# Minibinder substitutions against an ASCH domain-containing protein

Target, an ASCH domain-containing protein: MLLDQYNFSQITGGHERIVARLYDDTTSRIKQNDLIFFTVLPDRNKRLVVIAQDLKQFPNFKELFAHYTAQEVGGAPGESAEELATNMARYYTPEQINENGVIAIRVNPVASL

Starting binder: FSDSGLKLKKIIIEIKQKDNGESLFEKALKMLPEFSKLLSKLGAVSAIVRALPGNEIEIIISRPVEN

Modelled complex:
């Protein structure tokens, strides 16, 4: 699981609390109270460690983003759930989303390494 | 067939727990730098680290194709 510098700063700053991902082989294994190690781009030697506090599955990103505020999911102020979901097309195909669903991971940062 | 998907690897580490009142989870939090070094050696870009019942820590690493 990768983070860009923006999401890293939003999570460590206490603004972003929800990490939205496709429900796949990796994310399906996450349980409450797990430690998750992210690699922060572009310097792949930097890591963020979080605790998974809660996990909630949704059929698609539009429903996921409708459940949370834009700030909580790392969106711009006032960004709509539809705009946020459209942006996820950069990472996931409609087929992947429809076959797997998506997951919201509530995270609490514990270390930067 | 090197193109056939990502490799997930499960690693189990036994921690010999001294009776000092710390939980296994608290001990794992002290080991974060060591876990990070291990991930770098293995070429992992992410991991899930879990304290199991008993004195074991489970690490599930993900080694995706280079981004």
């Amino acid at each position: 699981m990768l983070l860009d510098q923006y999401n890293f700063s939003q999570i460590t700053g206490g603004h972003e609390r929800i990490v939205a991902r496709l429900y796949d082989d990796t994310t399906s294994r996450i349980k409450q109270n797990d430690l998750i190690f992210f690699t922060v781009l572009p310097d792949r030697n930097k890591r963020l460690v979080v605790i998974a506090q809660d996990l909630k599955q949704f059929p698609n990103f539009k429903e996921l983003f409708a459940h949370y505020t834009a700030q909580e999911v790392g969106g711009a102020p006032g960004e709509s759930a539809e705009e946020l979901a459209t942006n996820m097309a950069r990472y996931y195909t409609p087929e992947q989303i429809n076959e797997n669903g998506v997951i919201a991971i509530r995270v609490n940062p514990v270390a930067s390494l | 067939f090197s193109d056939s998907g990502l490799k997930l690897k499960k690693i189990i580490i036994e921690i010999k727990q001294k009776d000092n009142g710390e939980s296994l989870f608290e001990k794992a939090l002290k080991m974060l730098p060591e876990f990070s070094k291990l991930l770098s050696k293995l070429g992992a870009v992410s991991a899930i680290v879990r304290a199991l019942p008993g004195n074991e820590i489970e690490i599930i690493i993900s080694r995706p194709v280079e981004n």

All structures and binding changes here are computed predictions, not measurements.

## Pro33Gly + Ala47Gly + Glu66Gln

Q: How does Pro33Gly + Ala47Gly + Glu66Gln compare with the starting baseline?

A: It scores below the baseline and is dropped. In the binder's second strand, Gly47 keeps the backbone hydrogen bond with target Phe37 but loses alanine's packing against it. Glycine may also loosen the strand and, at position 33, the helix, though no substitution is isolated.

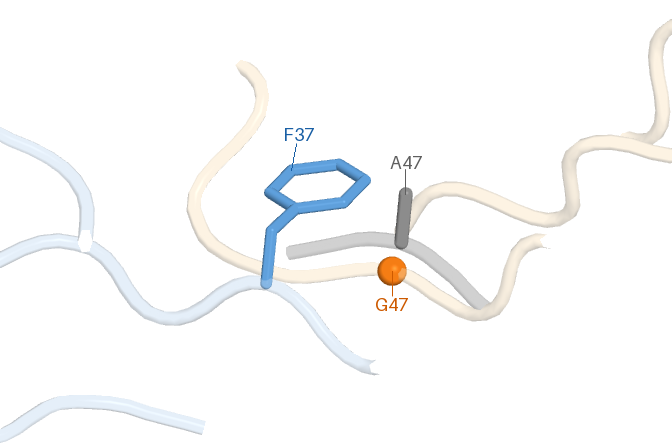
Ala47Gly beside target Phe37, with the old side chain gray, the new orange and target residues blue. Only one of the repeated predictions is pictured each time, with dashes for its possible hydrogen bonds; the discussion ignores those that don't recur across predictions.

## Phe25Tyr + Ala44Ser + Arg50Gln

Q: What follows from Phe25Tyr + Ala44Ser + Arg50Gln?

A: The modelled interface deteriorates sharply, so the baseline stays. The candidate cannot be placed reliably, leaving its contacts unknown. Plausibly it suffers from losing Arg50's salt bridge to target Asp34, or from adding a hydroxyl where Phe25 meets target Leu35 and Ile51.

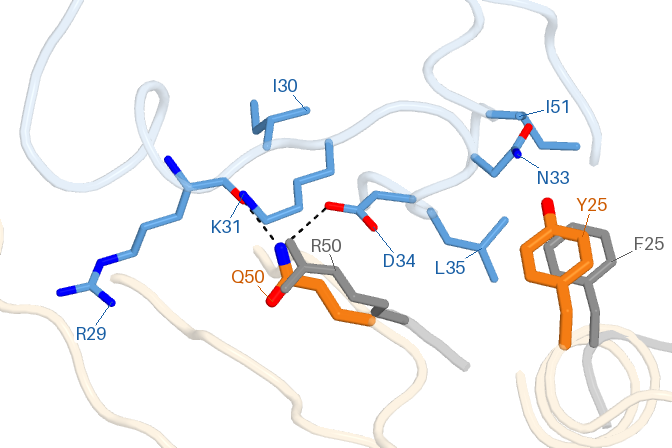
Arg50Gln and Phe25Tyr with target Asp34, Leu35 and Ile51.

## Lys27Gln + Ser36Asn

Q: How does the helix pair Lys27Gln + Ser36Asn fare?

A: It is predicted to boost binding and becomes the baseline. Asn36 keeps serine's hydrogen bond to target Arg47, adds one through its backbone and rests against target Leu113. Position 27 has no lasting target contact, making Asn36 the likelier contributor.

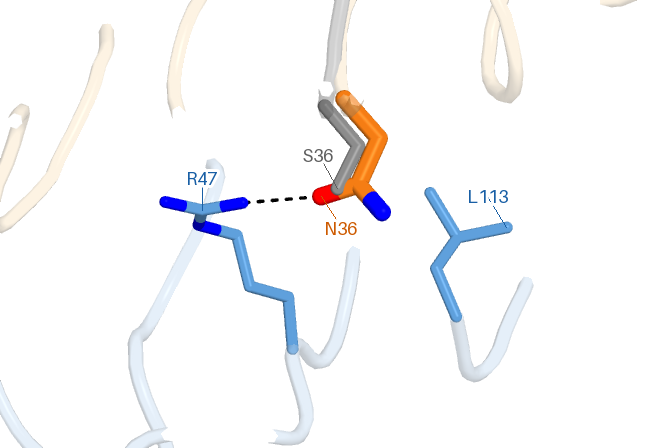
Ser36Asn with target Arg47 and Leu113.

## Asp3Glu + Leu24Ile + Ser62Phe

Q: What does Asp3Glu + Leu24Ile + Ser62Phe do?

A: The modelled interface improves, and all three carry forward. Loop residue Asp3 sits near the like-charged target Asp24, whereas the longer Glu3 hydrogen-bonds to the backbone of target Met1 and Leu2. In the third strand, Phe62 covers target Thr26 and Arg29, where serine only grazes Thr26. Ile24 makes no stable contact. The credit cannot be divided.

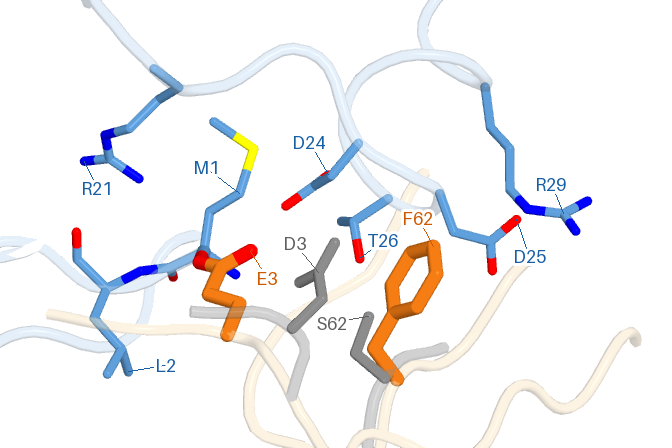
Asp3Glu and Ser62Phe with target Met1, Leu2, Thr26 and Arg29.

## Phe62Pro

Q: How does the third strand respond to Phe62Pro?

A: The candidate comes out behind in the prediction, so Phe62 stays. Proline still touches target Thr26 but gives up Arg29, and binder Glu3 releases target Met1. Lacking a backbone NH, proline may distort the strand.

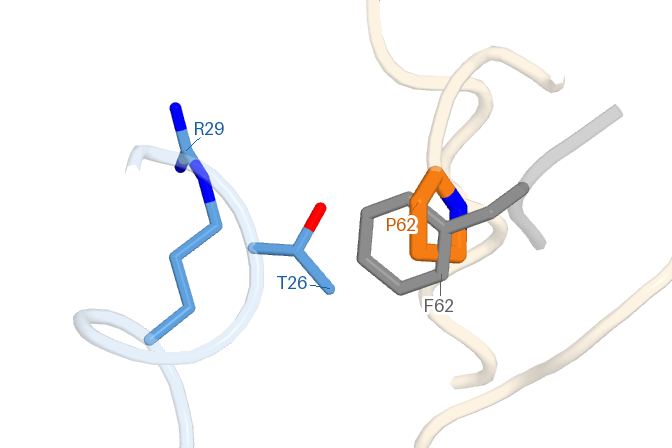
Phe62Pro with target Thr26 and Arg29.

## Leu32Met

Q: What happens with Leu32Met in the helix?

A: It is predicted to diminish binding and is discarded. Methionine retains target Phe37 and Val49 and also reaches Val110 and Ala111, while the binder's N-terminus loses contacts. Branched leucine may fit better than flexible methionine despite touching less.

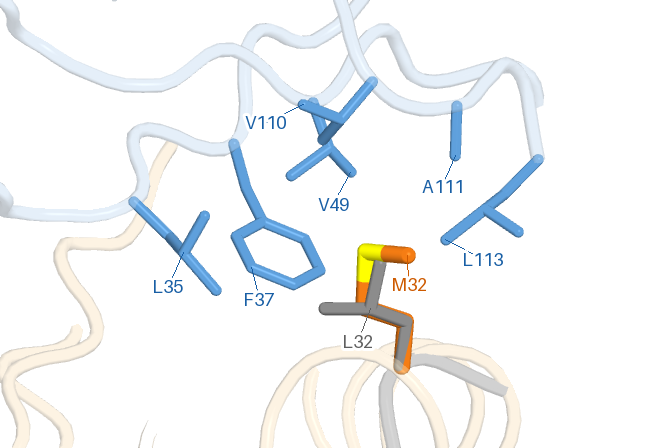
Leu32Met with target Phe37, Val49, Val110 and Ala111.

## Glu3Arg + Phe62Ala

Q: Where does Glu3Arg + Phe62Ala land?

A: It scores about level with the baseline, which stays. Glu3's hydrogen bonds and Phe62's packing disappear, but binder Leu8 and Ile60 settle against target Asp25 and Arg29, perhaps compensating. This suggests that proline's problem goes beyond removing the aromatic ring.

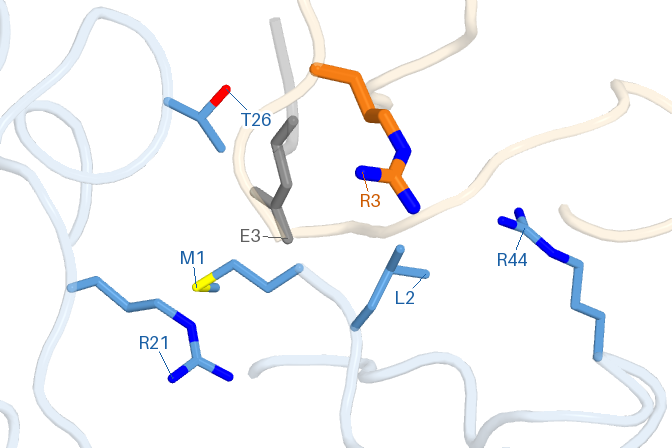
Glu3Arg with target Met1 and Leu2.

## Phe1Val

Q: Does Phe1Val, at the binder's N-terminus, change the prediction?

A: Hardly, and Phe1 is retained. The smaller valine gives up packing against target Leu2 and Tyr91, and binder Glu3 loses its hydrogen bonds. These loop contacts appear dispensable.

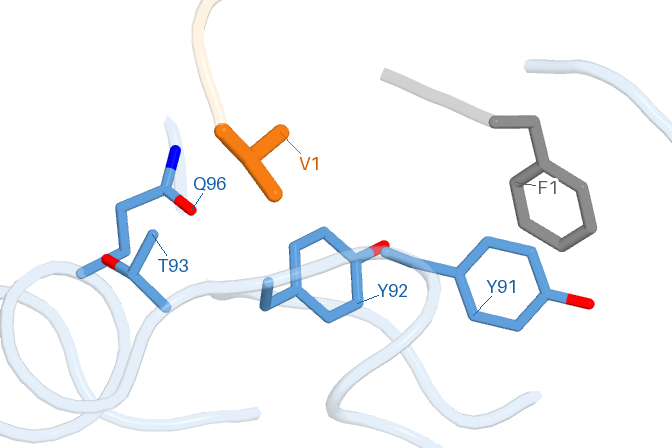
Phe1Val near target Tyr91 and Gln96, with the old binder laid onto the new pose.

## Asn36Asp + Val45Pro + Val49Ile

Q: What comes of Asn36Asp + Val45Pro + Val49Ile?

A: The candidate scores far below the baseline and is dropped. Asp36 trades hydrogen bonds for a salt bridge to target Arg47, and Ile49 preserves valine's contacts. Pro45 keeps the backbone bond to target Thr39 but leaves target Leu2. Proline may strain the second strand, though the contacts do not explain so large a fall.

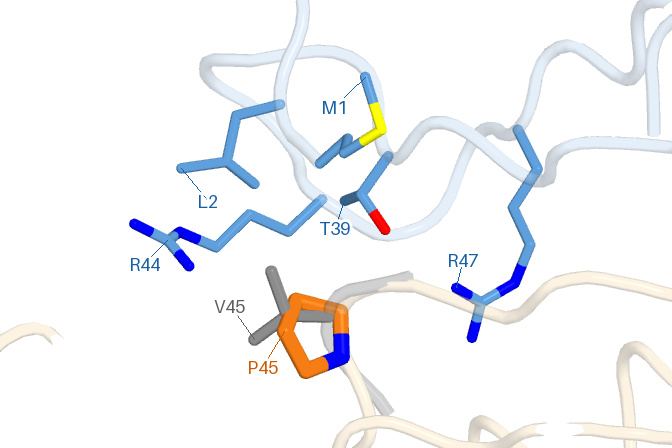
Val45Pro with target Leu2 and Thr39.

## Ala28Arg + Ser40Thr

Q: How does Ala28Arg + Ser40Thr perform in the helix?

A: The modelled interface deteriorates, and neither is kept. Arg28 hydrogen-bonds to the backbone of target Asn33 and leans on target Leu35, while Thr40 maintains the bond to target Arg47. Binder Phe25, however, loses target Leu35 and Ile51, suggesting that arginine displaces useful hydrophobic packing.

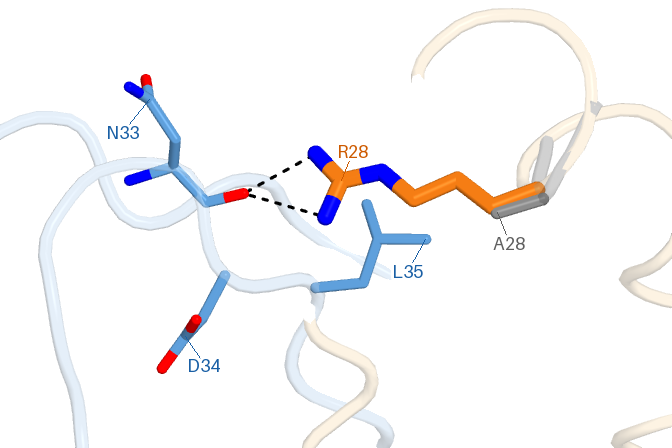
Ala28Arg with target Asn33, Asp34 and Leu35.

## Phe1Tyr

Q: What does the added hydroxyl of Phe1Tyr do?

A: Predicted binding is essentially unchanged, and the baseline stands. Tyr1 keeps target Leu2 but not Tyr91, and binder Glu3's hydrogen bonds again vanish without evident cost.

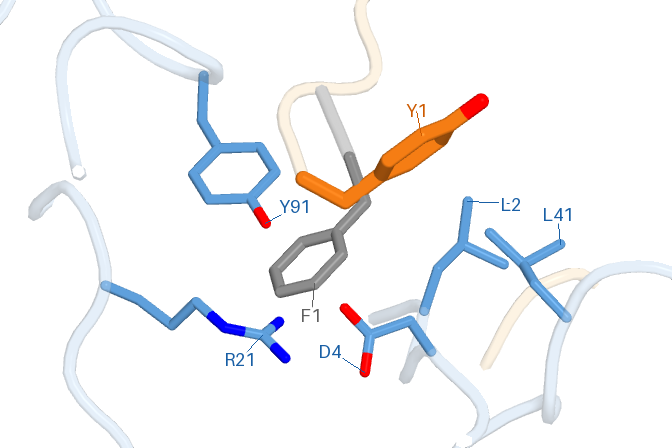
Phe1Tyr with target Leu2 and Tyr91.

## Glu3Phe

Q: What about Glu3Phe in the same loop?

A: The prediction is roughly a tie, so Glu3 stays. Phenylalanine cannot make glutamate's hydrogen bonds to target Met1 and Leu2 and finds no lasting partner, further evidence that those bonds matter little.

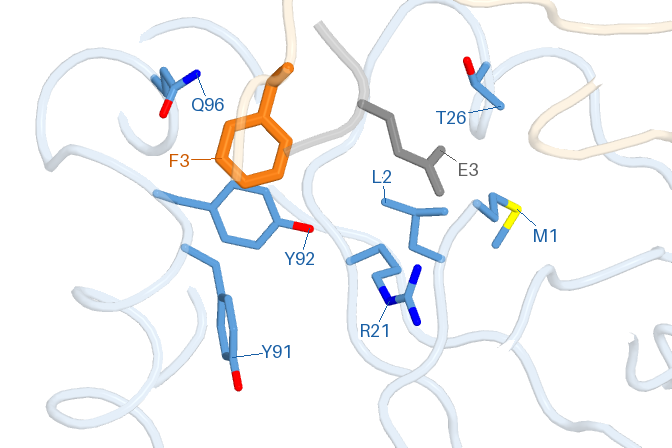
Glu3Phe with target Met1, Leu2 and Tyr91.

## Glu14Lys

Q: How does Glu14Lys, a charge reversal in the first strand, fare?

A: It comes out ahead in the prediction and becomes the baseline. Neither side chain consistently touches the target. Binder Lys10 replaces Leu8 against target Arg29, but the contacts offer no clear explanation.

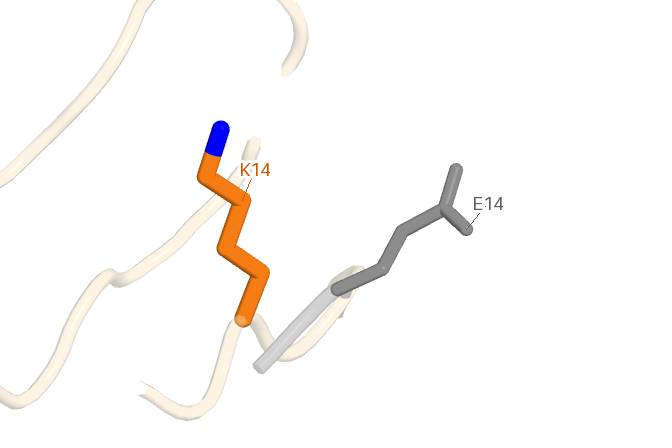
Glu14Lys, with the old binder laid onto the new pose and no target residue near enough to draw.

## Ala44Phe

Q: What does Ala44Phe do in the loop before the second strand?

A: It is predicted to diminish binding greatly and is discarded. Alanine only brushes target Thr39 and Arg47. The ring presses against Arg47, which loses its bond to binder Asn36's backbone, so bulk here probably disturbs that polar network.

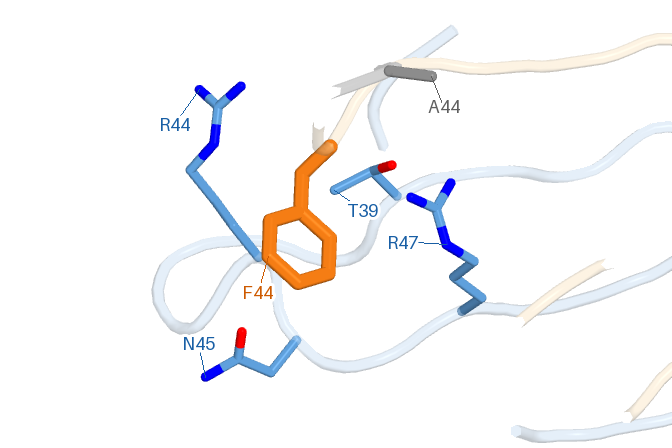
Ala44Phe with target Thr39 and Arg47.

## Ser2Phe + Lys10Glu + Arg50Glu

Q: How does Ser2Phe + Lys10Glu + Arg50Glu compare?

A: It scores below the baseline and is dropped. Phe2 gains packing against target Tyr91, and Glu10 turns a like-charge pairing with target Arg29 into a salt bridge. Glu50 does the reverse at target Asp34 and loses the hydrogen bond to Arg29's backbone, which likely outweighs those gains.

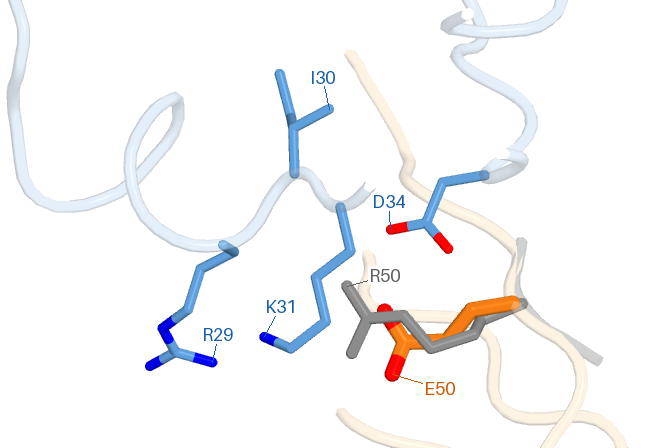
Arg50Glu with target Arg29, Lys31 and Asp34.

## Phe25Met + Leu32Asp

Q: What results from Phe25Met + Leu32Asp on the helix?

A: The candidate falls far behind in the prediction, leaving the baseline in place. Met25 holds target Leu35 but loses Ile51, and Asp32 leaves target Phe37 and Val49 for Leu113. A charge is costly to bury among nonpolar residues, making Asp32 the main suspect.

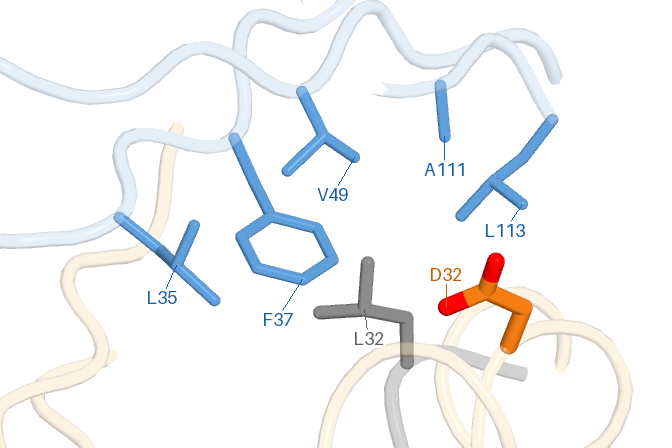
Leu32Asp with target Phe37, Val49 and Leu113.

## Glu3Asp + Asn36Asp + Phe62Ser

Q: Where does Glu3Asp + Asn36Asp + Phe62Ser stand?

A: It scores about the same and is not adopted. Positions 3 and 62 revert and largely disengage. Asp36 forms a salt bridge with target Arg47, and binder Lys10 engages target Asp25 and Thr26, possibly compensating. Asp36 alone therefore seems unlikely to explain the fall seen alongside Val45Pro.

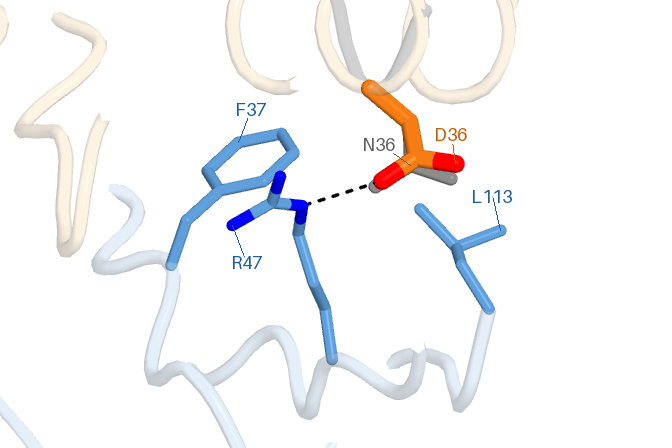
Asn36Asp with target Phe37, Arg47 and Leu113.

## Phe25Met + Ala44Lys + Val45Ala

Q: What is the effect of Phe25Met + Ala44Lys + Val45Ala?

A: The modelled interface deteriorates, so the baseline remains. Lys44 brings positive charge beside target Arg44, Met25 loses target Ile51, and Ala45 loses target Leu2. Repulsion and thinner packing may both contribute.

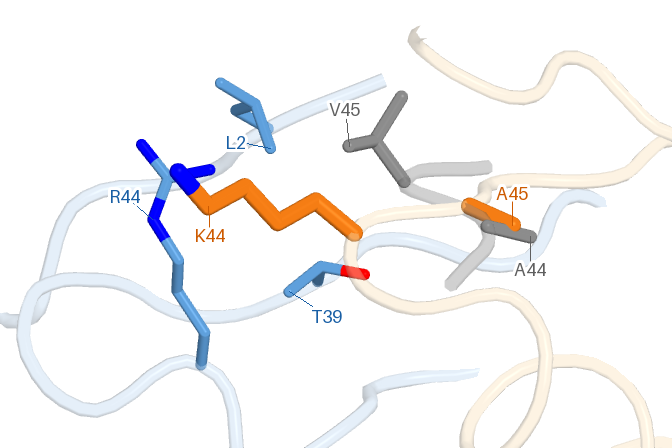
Val45Ala and Ala44Lys with target Leu2, Thr39 and Arg44.

## What the target wants

The best design carries Asp3Glu + Glu14Lys + Leu24Ile + Lys27Gln + Ser36Asn + Ser62Phe. It scores far above the start, with a confidently predicted interface.

Its sequence: FSESGLKLKKIIIKIKQKDNGESIFEQALKMLPEFNKLLSKLGAVSAIVRALPGNEIEIIIFRPVEN

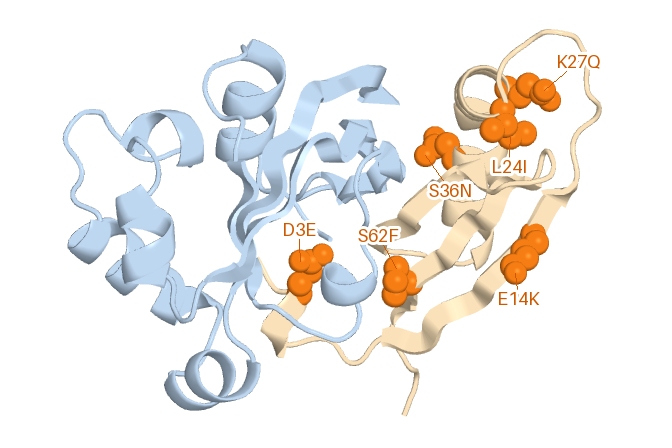
The final complex, with the target pale blue, the binder pale orange and side chains that differ from the start as orange spheres.

The predictions favor a binder strand whose Ala47 and Val49 pair backbones with target Phe37 and Leu35, flanked by Val45 and by a positive Arg50 facing target Asp34. On the helix, they favor hydrophobic Phe25, Leu29, Leu32, Phe35 and Leu39 over target Leu35, Phe37, Val49 and Ile51. Around target Arg47, they favor polar partners such as binder Asn36 and Ser40, with a small residue at 44. Binder Lys14 helps for unclear reasons, while positions 1 and 3 tolerate variety.

In the binder, the predictions disfavor methionine at 32, bulk at 44 and proline at 62. Combined substitutions also caution, less conclusively, against arginine at 28, negative charge at 32 or 50, proline at 45, glycine at 47 and replacing Phe25.